Scientist: The target is the PFDN2 protein from Alveolata: MAESSKEELTPQQVQATYQQIEKECSVMINKIAELEQELNEHALVIKAFDKVDSTRRCFRMVGGVLVERTVAEVRPAVESNLEKIQQAVNQLQEQLKKKTEQRTQFIQKYNLNQQKQAAPTPAPEADASSKGGGSVLV

The starting minibinder is: MEEEIEEFLKFYREKLELLREVAAGKKRMSKDEVIDIFLEFASFFEYFMKKLREMPANSKEARKFKKKVREMFREALRLFFEIIDEMDES

Here is the predicted structure of the unmutated complex.
Amino acid sequence: MAESSKEELTPQQVQATYQQIEKECSVMINKIAELEQELNEHALVIKAFDKVDSTRRCFRMVGGVLVERTVAEVRPAVESNLEKIQQAVNQLQEQLKKKTEQRTQFIQKYNLNQQKQAAPTPAPEADASSKGGGSVLV
Amino acid sequence: MEEEIEEFLKFYREKLELLREVAAGKKRMSKDEVIDIFLEFASFFEYFMKKLREMPANSKEARKFKKKVREMFREALRLFFEIIDEMDES
Repeated sequence: MAESSKEELTPQQVQATYQQIEKECSVMINKIAELEQELNEHALVIKAFDKVDSTRRCFRMVGGVLVERTVAEVRPAVESNLEKIQQAVNQLQEQLKKKTEQRTQFIQKYNLNQQKQAAPTPAPEADASSKGGGSVLV
Repeated sequence: MEEEIEEFLKFYREKLELLREVAAGKKRMSKDEVIDIFLEFASFFEYFMKKLREMPANSKEARKFKKKVREMFREALRLFFEIIDEMDES
């Protein structure tokens, strides 16, 4: 290989890059699930506030000090947090979509589905053992 | 922080058990008292979640306590709606 652009990646580099893409997808999926749980919690708090008189006392922590507020004063902050979490979910979902497309293109470019099928198949492992280059029939 | 959170969990476990008994019909509680208990939970939930987010993101202790605090608050929410919806129907 004279230049990397023609041959691009070694088999080790292909595998490492694929594993990194898979890891990044997994991290984003887990983060989205976590944020969706937070969305549900904030939505439930807002729904609970609908059953409470807006002048009712509740407390809010400001700078580590418990400060008396009303439901009317706290509700906008909870709603703002909900909106921010929703925006973060939307951004991560878009990023995950792009990364998943990258993964698909990478799989197609390097025929990684063939490598995956070959790795888990016991019959090809036996046949691979007989093909030389360190392969031996059982 | 671990001690502070554990004191919160111990203190509010008794309040959750009280709410469970009300939801089961084993105790009577006014709507105002149920609301007061819930609002107290919400205030301490916000406090501890804020403090836990200020800890290093990869802290196993922060993750452990976030899970415990969230589980307790989710149960308080569930009990709140179960009790209040039943009171509103009667």

Every structure and binding outcome we discuss is computed rather than measured.

What does D32N+E46K do to the binder?

Colleague: It is predicted to destabilize the complex severely. In the starting design, Asp32 and Glu46 on helix 2 form salt bridges with target Arg56 and Arg60, respectively. Neutralizing one charge and reversing the other probably spoils that pairing, but the candidate has no reliable placement, and the two effects can't be separated.

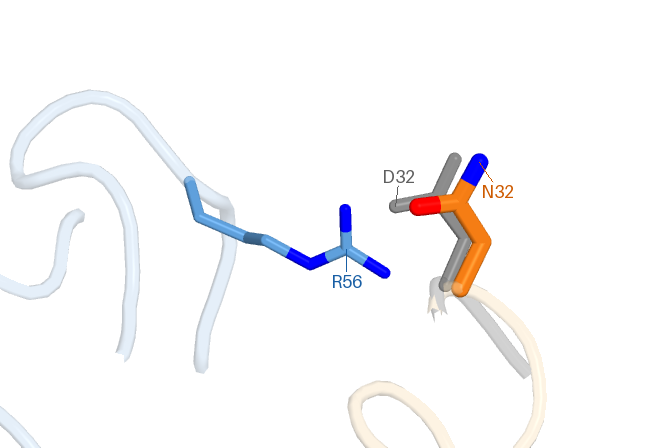
D32N near target Arg56, overlaid on the earlier design's pose, with the old side chain gray, the new one orange and the target blue. In every panel, a dashed line is a polar contact in that particular model; the discussion ignores those that don't recur across predictions.

Scientist: What about D32L+D36E+L39F+R74F?

Colleague: Predicted affinity decreases sharply, and no convincing binding mode emerges. Binder Asp32 and Asp36 originally pair with target Arg56, Leu39 rests against target Phe49, Cys58 and Val71, and Arg74 on helix 3 pairs with target Glu41. Removing two charged partners may hurt, though any of the four replacements could contribute.

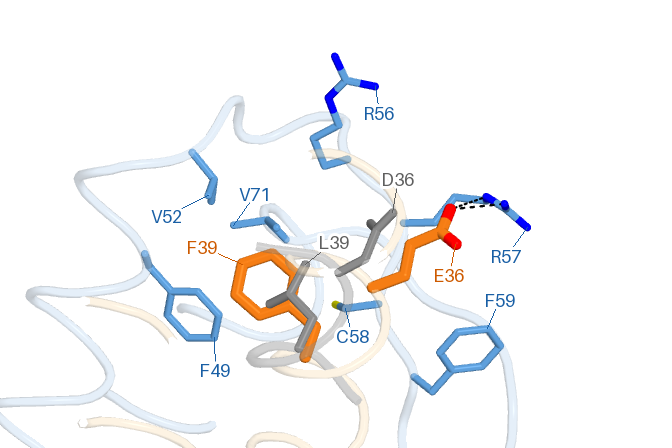
L39F+D36E with target Phe49, Val52, Arg56, Arg57, Cys58, Phe59 and Val71.

Scientist: And F81L, on helix 3?

Colleague: It is predicted to bind worse. Binder Phe81 spans Leu44, Lys47, Ala48 and Lys51 on a target helix. The smaller leucine no longer reaches Leu44, and the salt bridge from binder Asp88 to target Lys51 also disappears.

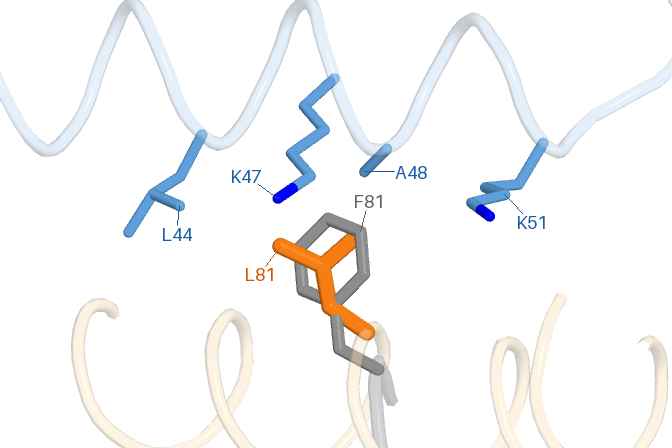
F81L with target Leu44, Lys47, Ala48 and Lys51.

Scientist: How does Y47V fare on helix 2?

Colleague: Predicted affinity is essentially unchanged. Tyrosine and valine both touch target Met61, suggesting that a small nonpolar group suffices in this setting. The starting design remains the current lead.

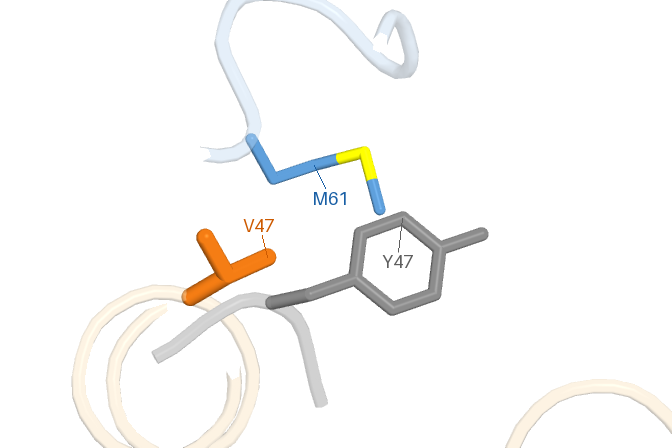
Y47V beside target Met61.

Scientist: What happens with R70K+D85L?

Colleague: That pair is computed to be strongly unfavorable. On binder helix 3, Arg70 bridges to target Glu38 and Glu41, and Asp85 to target Lys51. Lysine keeps the charge with a different reach, while leucine cannot form a salt bridge. Either might matter, but the candidate's position is too uncertain to tell.

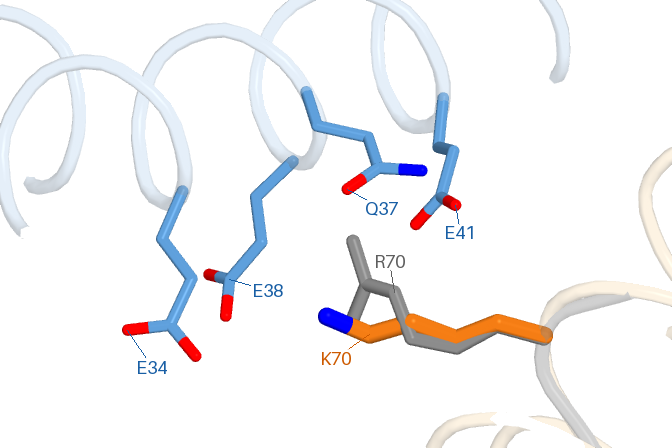
R70K overlaid on the earlier design's pose, with target Glu34, Gln37, Glu38 and Glu41.

Scientist: What about E46Q+Y47I+R74S+I84Y?

Colleague: It underperforms in silico, and the binder shifts. Gln46 gives up the salt bridge to target Arg60 for a hydrogen bond to His42 and contact with Val78. Ile47 touches target Arg60 as well as Met61, Ser74 offers target Glu41 a hydrogen bond instead of a salt bridge, and Tyr84 adds a backbone hydrogen bond to its contact with target Lys51. Binder Asp88 loses its bridge too, so the new contacts may not repay the lost charge pairs.

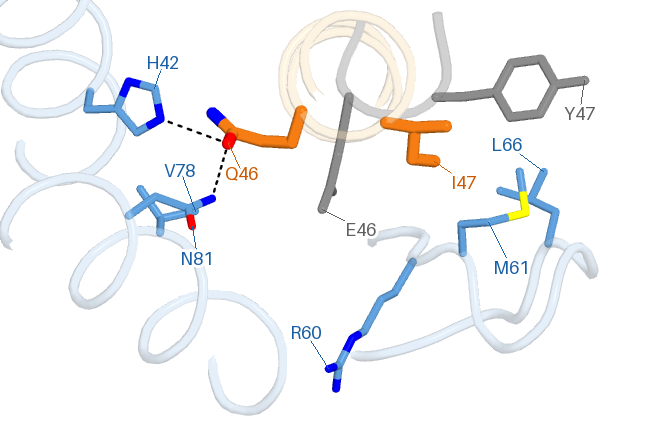
E46Q+Y47I with target His42, Arg60, Met61 and Val78.

Scientist: How does F81M compare with the current lead?

Colleague: Predicted affinity decreases. Methionine keeps target Ala48 and Lys51 but loses Leu44 and Lys47, and binder Asp88 again loses its bridge. As lone replacements, both methionine and leucine seem to cover this patch less well than the ring.

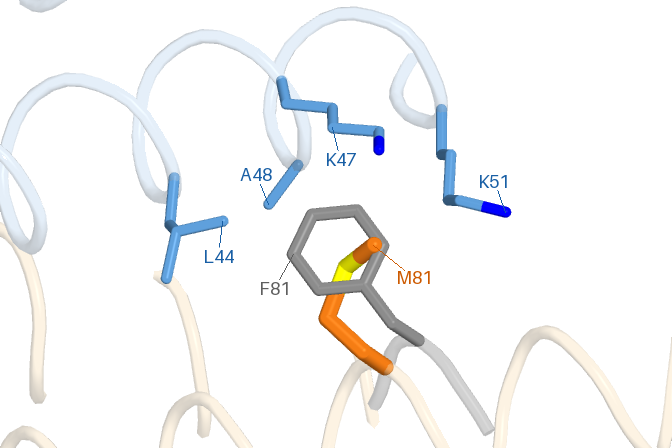
F81M with target Leu44, Lys47, Ala48 and Lys51.

Scientist: And D36Y+L39E+L77E+D85Q?

Colleague: This candidate is predicted to bind far worse, with no dependable pose. Binder Leu39 normally meets the nonpolar patch around target Phe49, and Leu77 meets target Leu44 and Val45. Burying glutamates there is plausibly costly, but the other replacements also remove acidic partners of target Arg56 and Lys51.

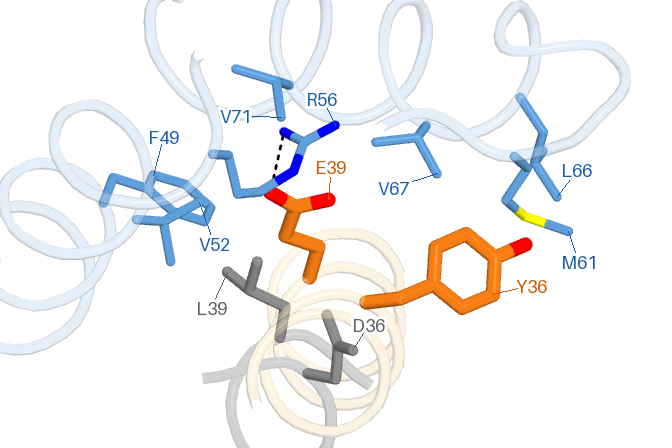
L39E+D36Y with target residues including Phe49, Val52, Arg56 and Val71.

Scientist: What does S43A do on helix 2?

Colleague: It is computed to be about neutral. Alanine loses serine's hydrogen bond to the backbone of target Phe59 but still lies against that residue, while binder Tyr47 gains contact with target Gly64. The hydroxyl appears dispensable, and the current lead stays.

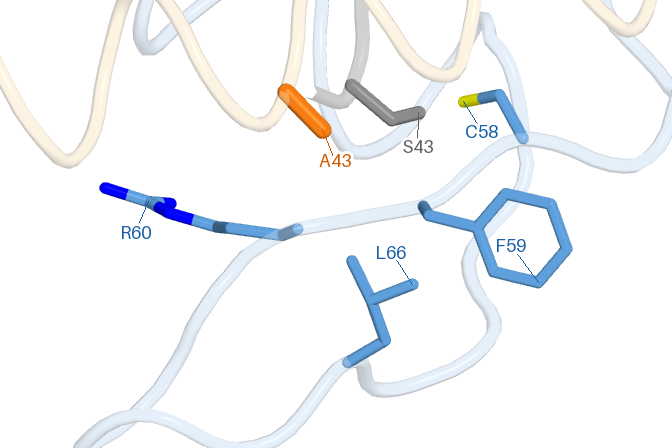
S43A with target Cys58, Phe59, Arg60 and Leu66.

Scientist: And I5A+S43A+F44V+F81E?

Colleague: It outperforms in silico and becomes the current lead. Ala43 touches target Phe59 and Arg60, and Val44 reaches target Met61, whereas Phe44 has no consistent partner. Binder Phe8 also gains Met61, and Asp36 gains target Arg57 and Phe59. Meanwhile, Glu81 only grazes target Lys51, binder Phe80 loses target Ala48, and position 5 makes no lasting contact either way. Fuller engagement of the target's strands may outweigh the losses along its helix, but no single replacement can take the credit.

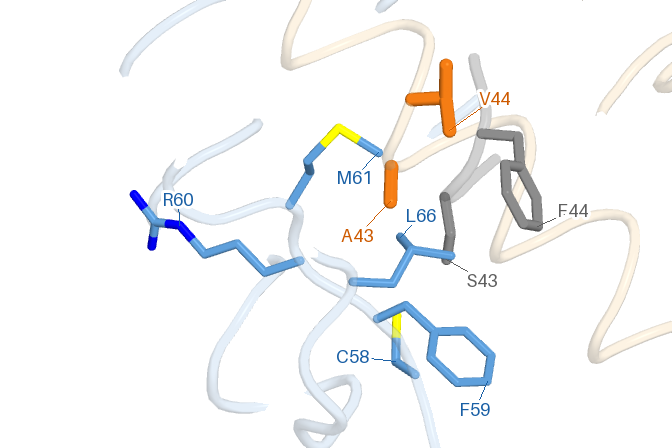
S43A+F44V with target Cys58, Phe59, Arg60, Met61 and Leu66.

Scientist: From that design, what does E40D+Y47H+R53Q+R70S do?

Colleague: It is predicted to destabilize the complex greatly, leaving no trustworthy arrangement. In the current lead, Glu40 lies against target Phe59 and Leu66, and Tyr47 touches target Met61 and hydrogen-bonds to the Gly64 backbone. Binder Arg53 and Arg70 pair with target Glu38 and Glu41, respectively. Losing both positive charges beside that acidic stretch is one possible cause.

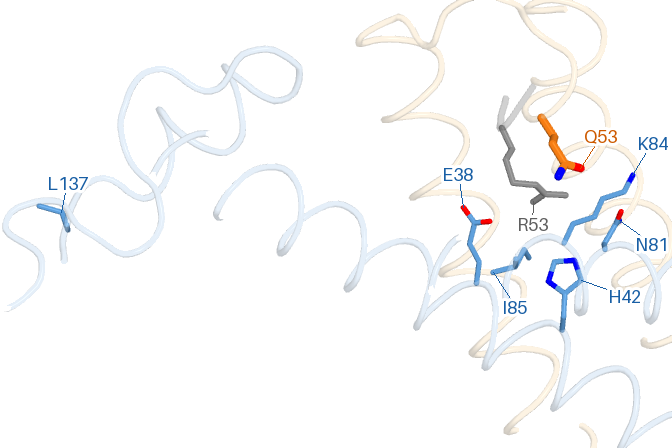
R53Q with target residues including Glu38, His42 and Ile85.

Scientist: How about V44Y+R53F, both on helix 2?

Colleague: Predicted affinity decreases steeply. Tyr44 keeps target Met61 and adds Leu66, while Phe53 trades the target Glu38 bridge and Ile85 contact for Leu35. Binder Phe8 loses target Met61, and binder Asp36 and Leu39 lose target Phe59. Added bulk at 44, lost charge at 53, or both could be responsible.

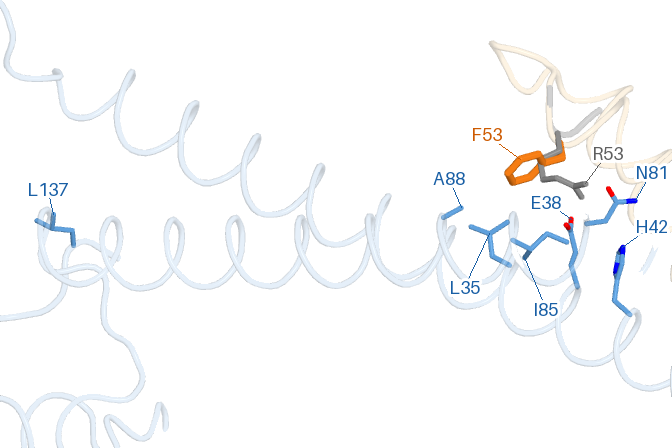
R53F with target residues including Leu35, Glu38 and Ile85.

Scientist: What does L39F do alone?

Colleague: It is predicted to stabilize the complex and is carried forward. Phenylalanine retains leucine's contacts with target Phe49, Cys58 and Phe59 and adds Val52, probably filling this hydrophobic patch more completely. Its presence in an earlier, unfavorable combination shows why a group's outcome can't be assigned to each member.

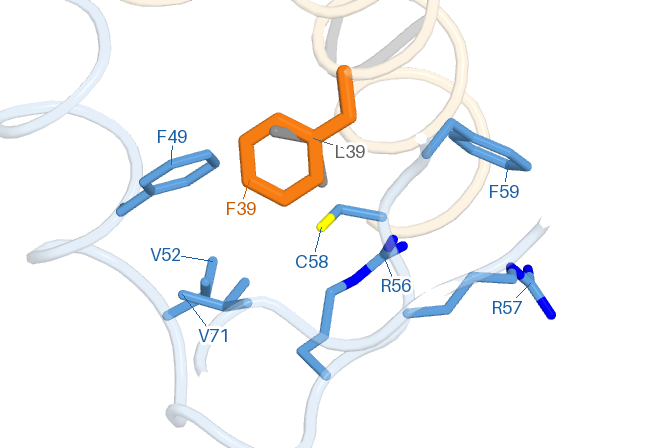
L39F with target residues including Phe49, Val52, Cys58 and Phe59.

Scientist: And F39Y+A42L+E46A+E71R?

Colleague: It underperforms in silico by a wide margin. Tyr39 keeps the ring's contacts and adds a hydrogen bond to the backbone of target Ala48. Leu42, like alanine, touches target Val45, and position 71 has no consistent partner before or after. Ala46 drops the hydrogen bonds that Glu46 now makes to target His42 and Asn81, and binder Phe8, Asp36 and Met49 each lose packing. The new hydrogen bond apparently doesn't compensate, though the culprit is unresolved.

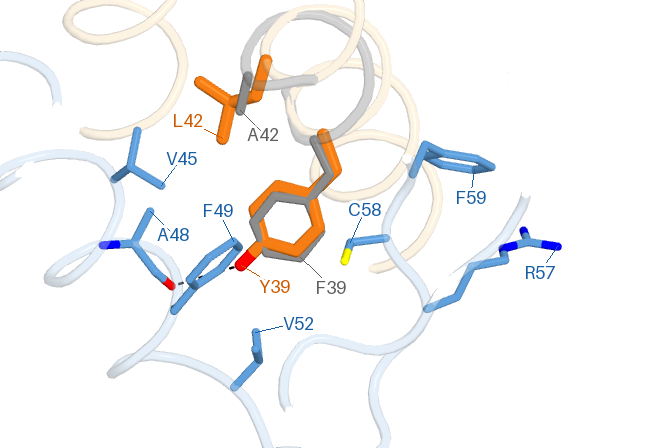
F39Y+A42L with target residues including Val45, Ala48, Phe49 and Val52.

Scientist: What about D36E alone?

Colleague: It is computed to be unfavorable. Binder Asp36 bridges to both Arg56 and Arg57 of the target. Glutamate keeps Arg57 and the contact with target Phe59 but loses Arg56, and binder Phe39 loses Phe59. The charge is identical, so the extra length probably fits less well.

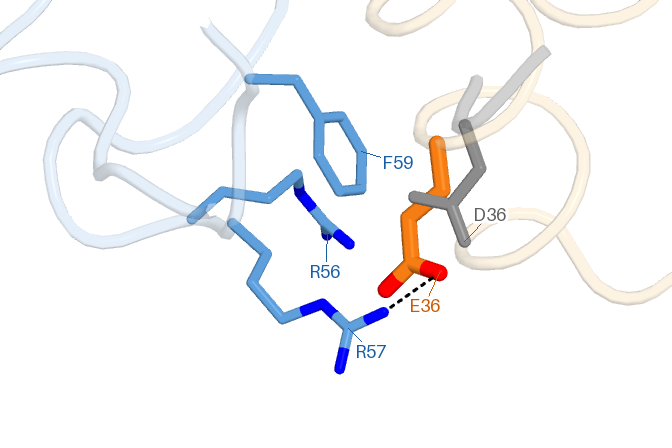
D36E with target Arg56, Arg57 and Phe59.

Scientist: How does R53Y fare?

Colleague: It is predicted to bind much worse. Binder Arg53 pairs with target Glu38 and touches Ile85, whereas tyrosine merely brushes Glu38. Binder Glu46 also loses target His42 and Asn81. A useful positive charge here would fit this result and the combinations containing Gln53 or Phe53.

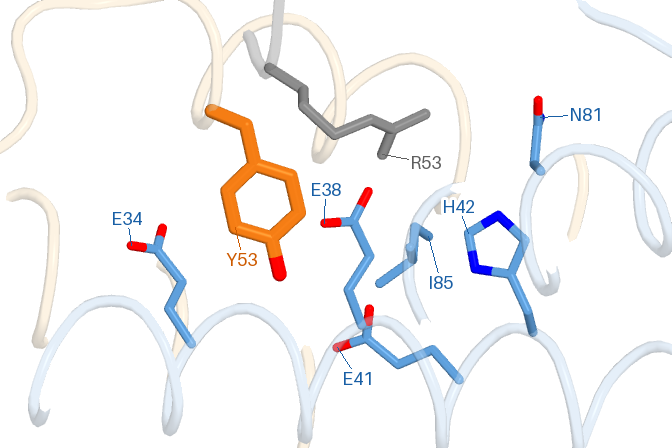
R53Y with target residues including Glu38, His42, Asn81 and Ile85.

Scientist: What happens with A42I+L77A?

Colleague: Predicted affinity increases, making this the current lead. Position 42 on helix 2 still touches target Val45, and position 77 on helix 3 still touches target Leu44. Binder Phe39, Phe73 and Glu81 gain target Ala48, Leu44 and Lys47, respectively. Enlarging one side chain while shrinking the other may seat the helices better, though neither replacement is isolated. Binder Glu46 loses target His42 and Asn81 here too, so those contacts seem nonessential.

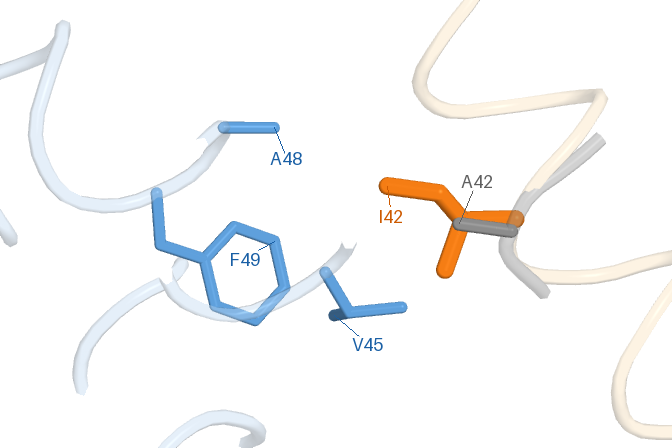
A42I with target Val45, Ala48 and Phe49.

Scientist: Which design is best overall?

Colleague: The one carrying I5A+L39F+A42I+S43A+F44V+L77A+F81E. It is predicted to bind far better than the start, with a confidently modelled interface.

Its sequence is: MEEEAEEFLKFYREKLELLREVAAGKKRMSKDEVIDIFFEFIAVFEYFMKKLREMPANSKEARKFKKKVREMFREAARLFEEIIDEMDES

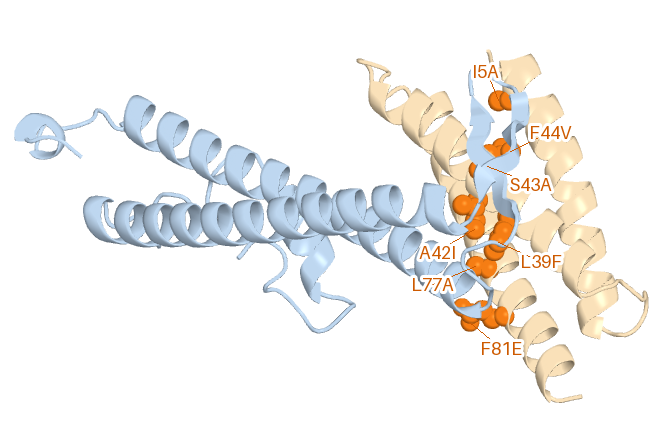
The final complex, with the target pale blue, the binder pale orange and side chains that differ from the start as orange spheres.

Scientist: So what does this target want from a binder?

Colleague: The predictions favor a nonpolar center on binder helix 2. The clearest case is phenylalanine at 39, against target Ala48, Phe49, Val52, Cys58 and Phe59. Around it, binder Ile42 meets target Val45, compact Ala43 and Val44 meet the strand from Phe59 to Met61, and Phe73 and Ala77 cover target Leu44. The gains involving 42, 43, 44 and 77 come only in combinations.

They also favor complementary charges around that center: binder Asp32 and the short Asp36 at target Arg56, with Asp36 also reaching Arg57, Glu46 at target Arg60, Asp85 at target Lys51, and Lys66, Arg70 and Arg74 facing target Glu34 and Glu41. Binder Arg53 looks worth keeping, since every candidate replacing it is predicted to bind much worse, although it is not among the final design's contacts.

Binder position 47 tolerates valine in the starting design. Position 81 seems to depend on context: leucine or methionine alone underperforms phenylalanine, while glutamate arrives in a favorable combination and ends up paired with target Lys47. The predictions argue against lengthening Asp36, putting aromatics at 53, and combinations that place acids on the nonpolar patches or strip away several salt bridges.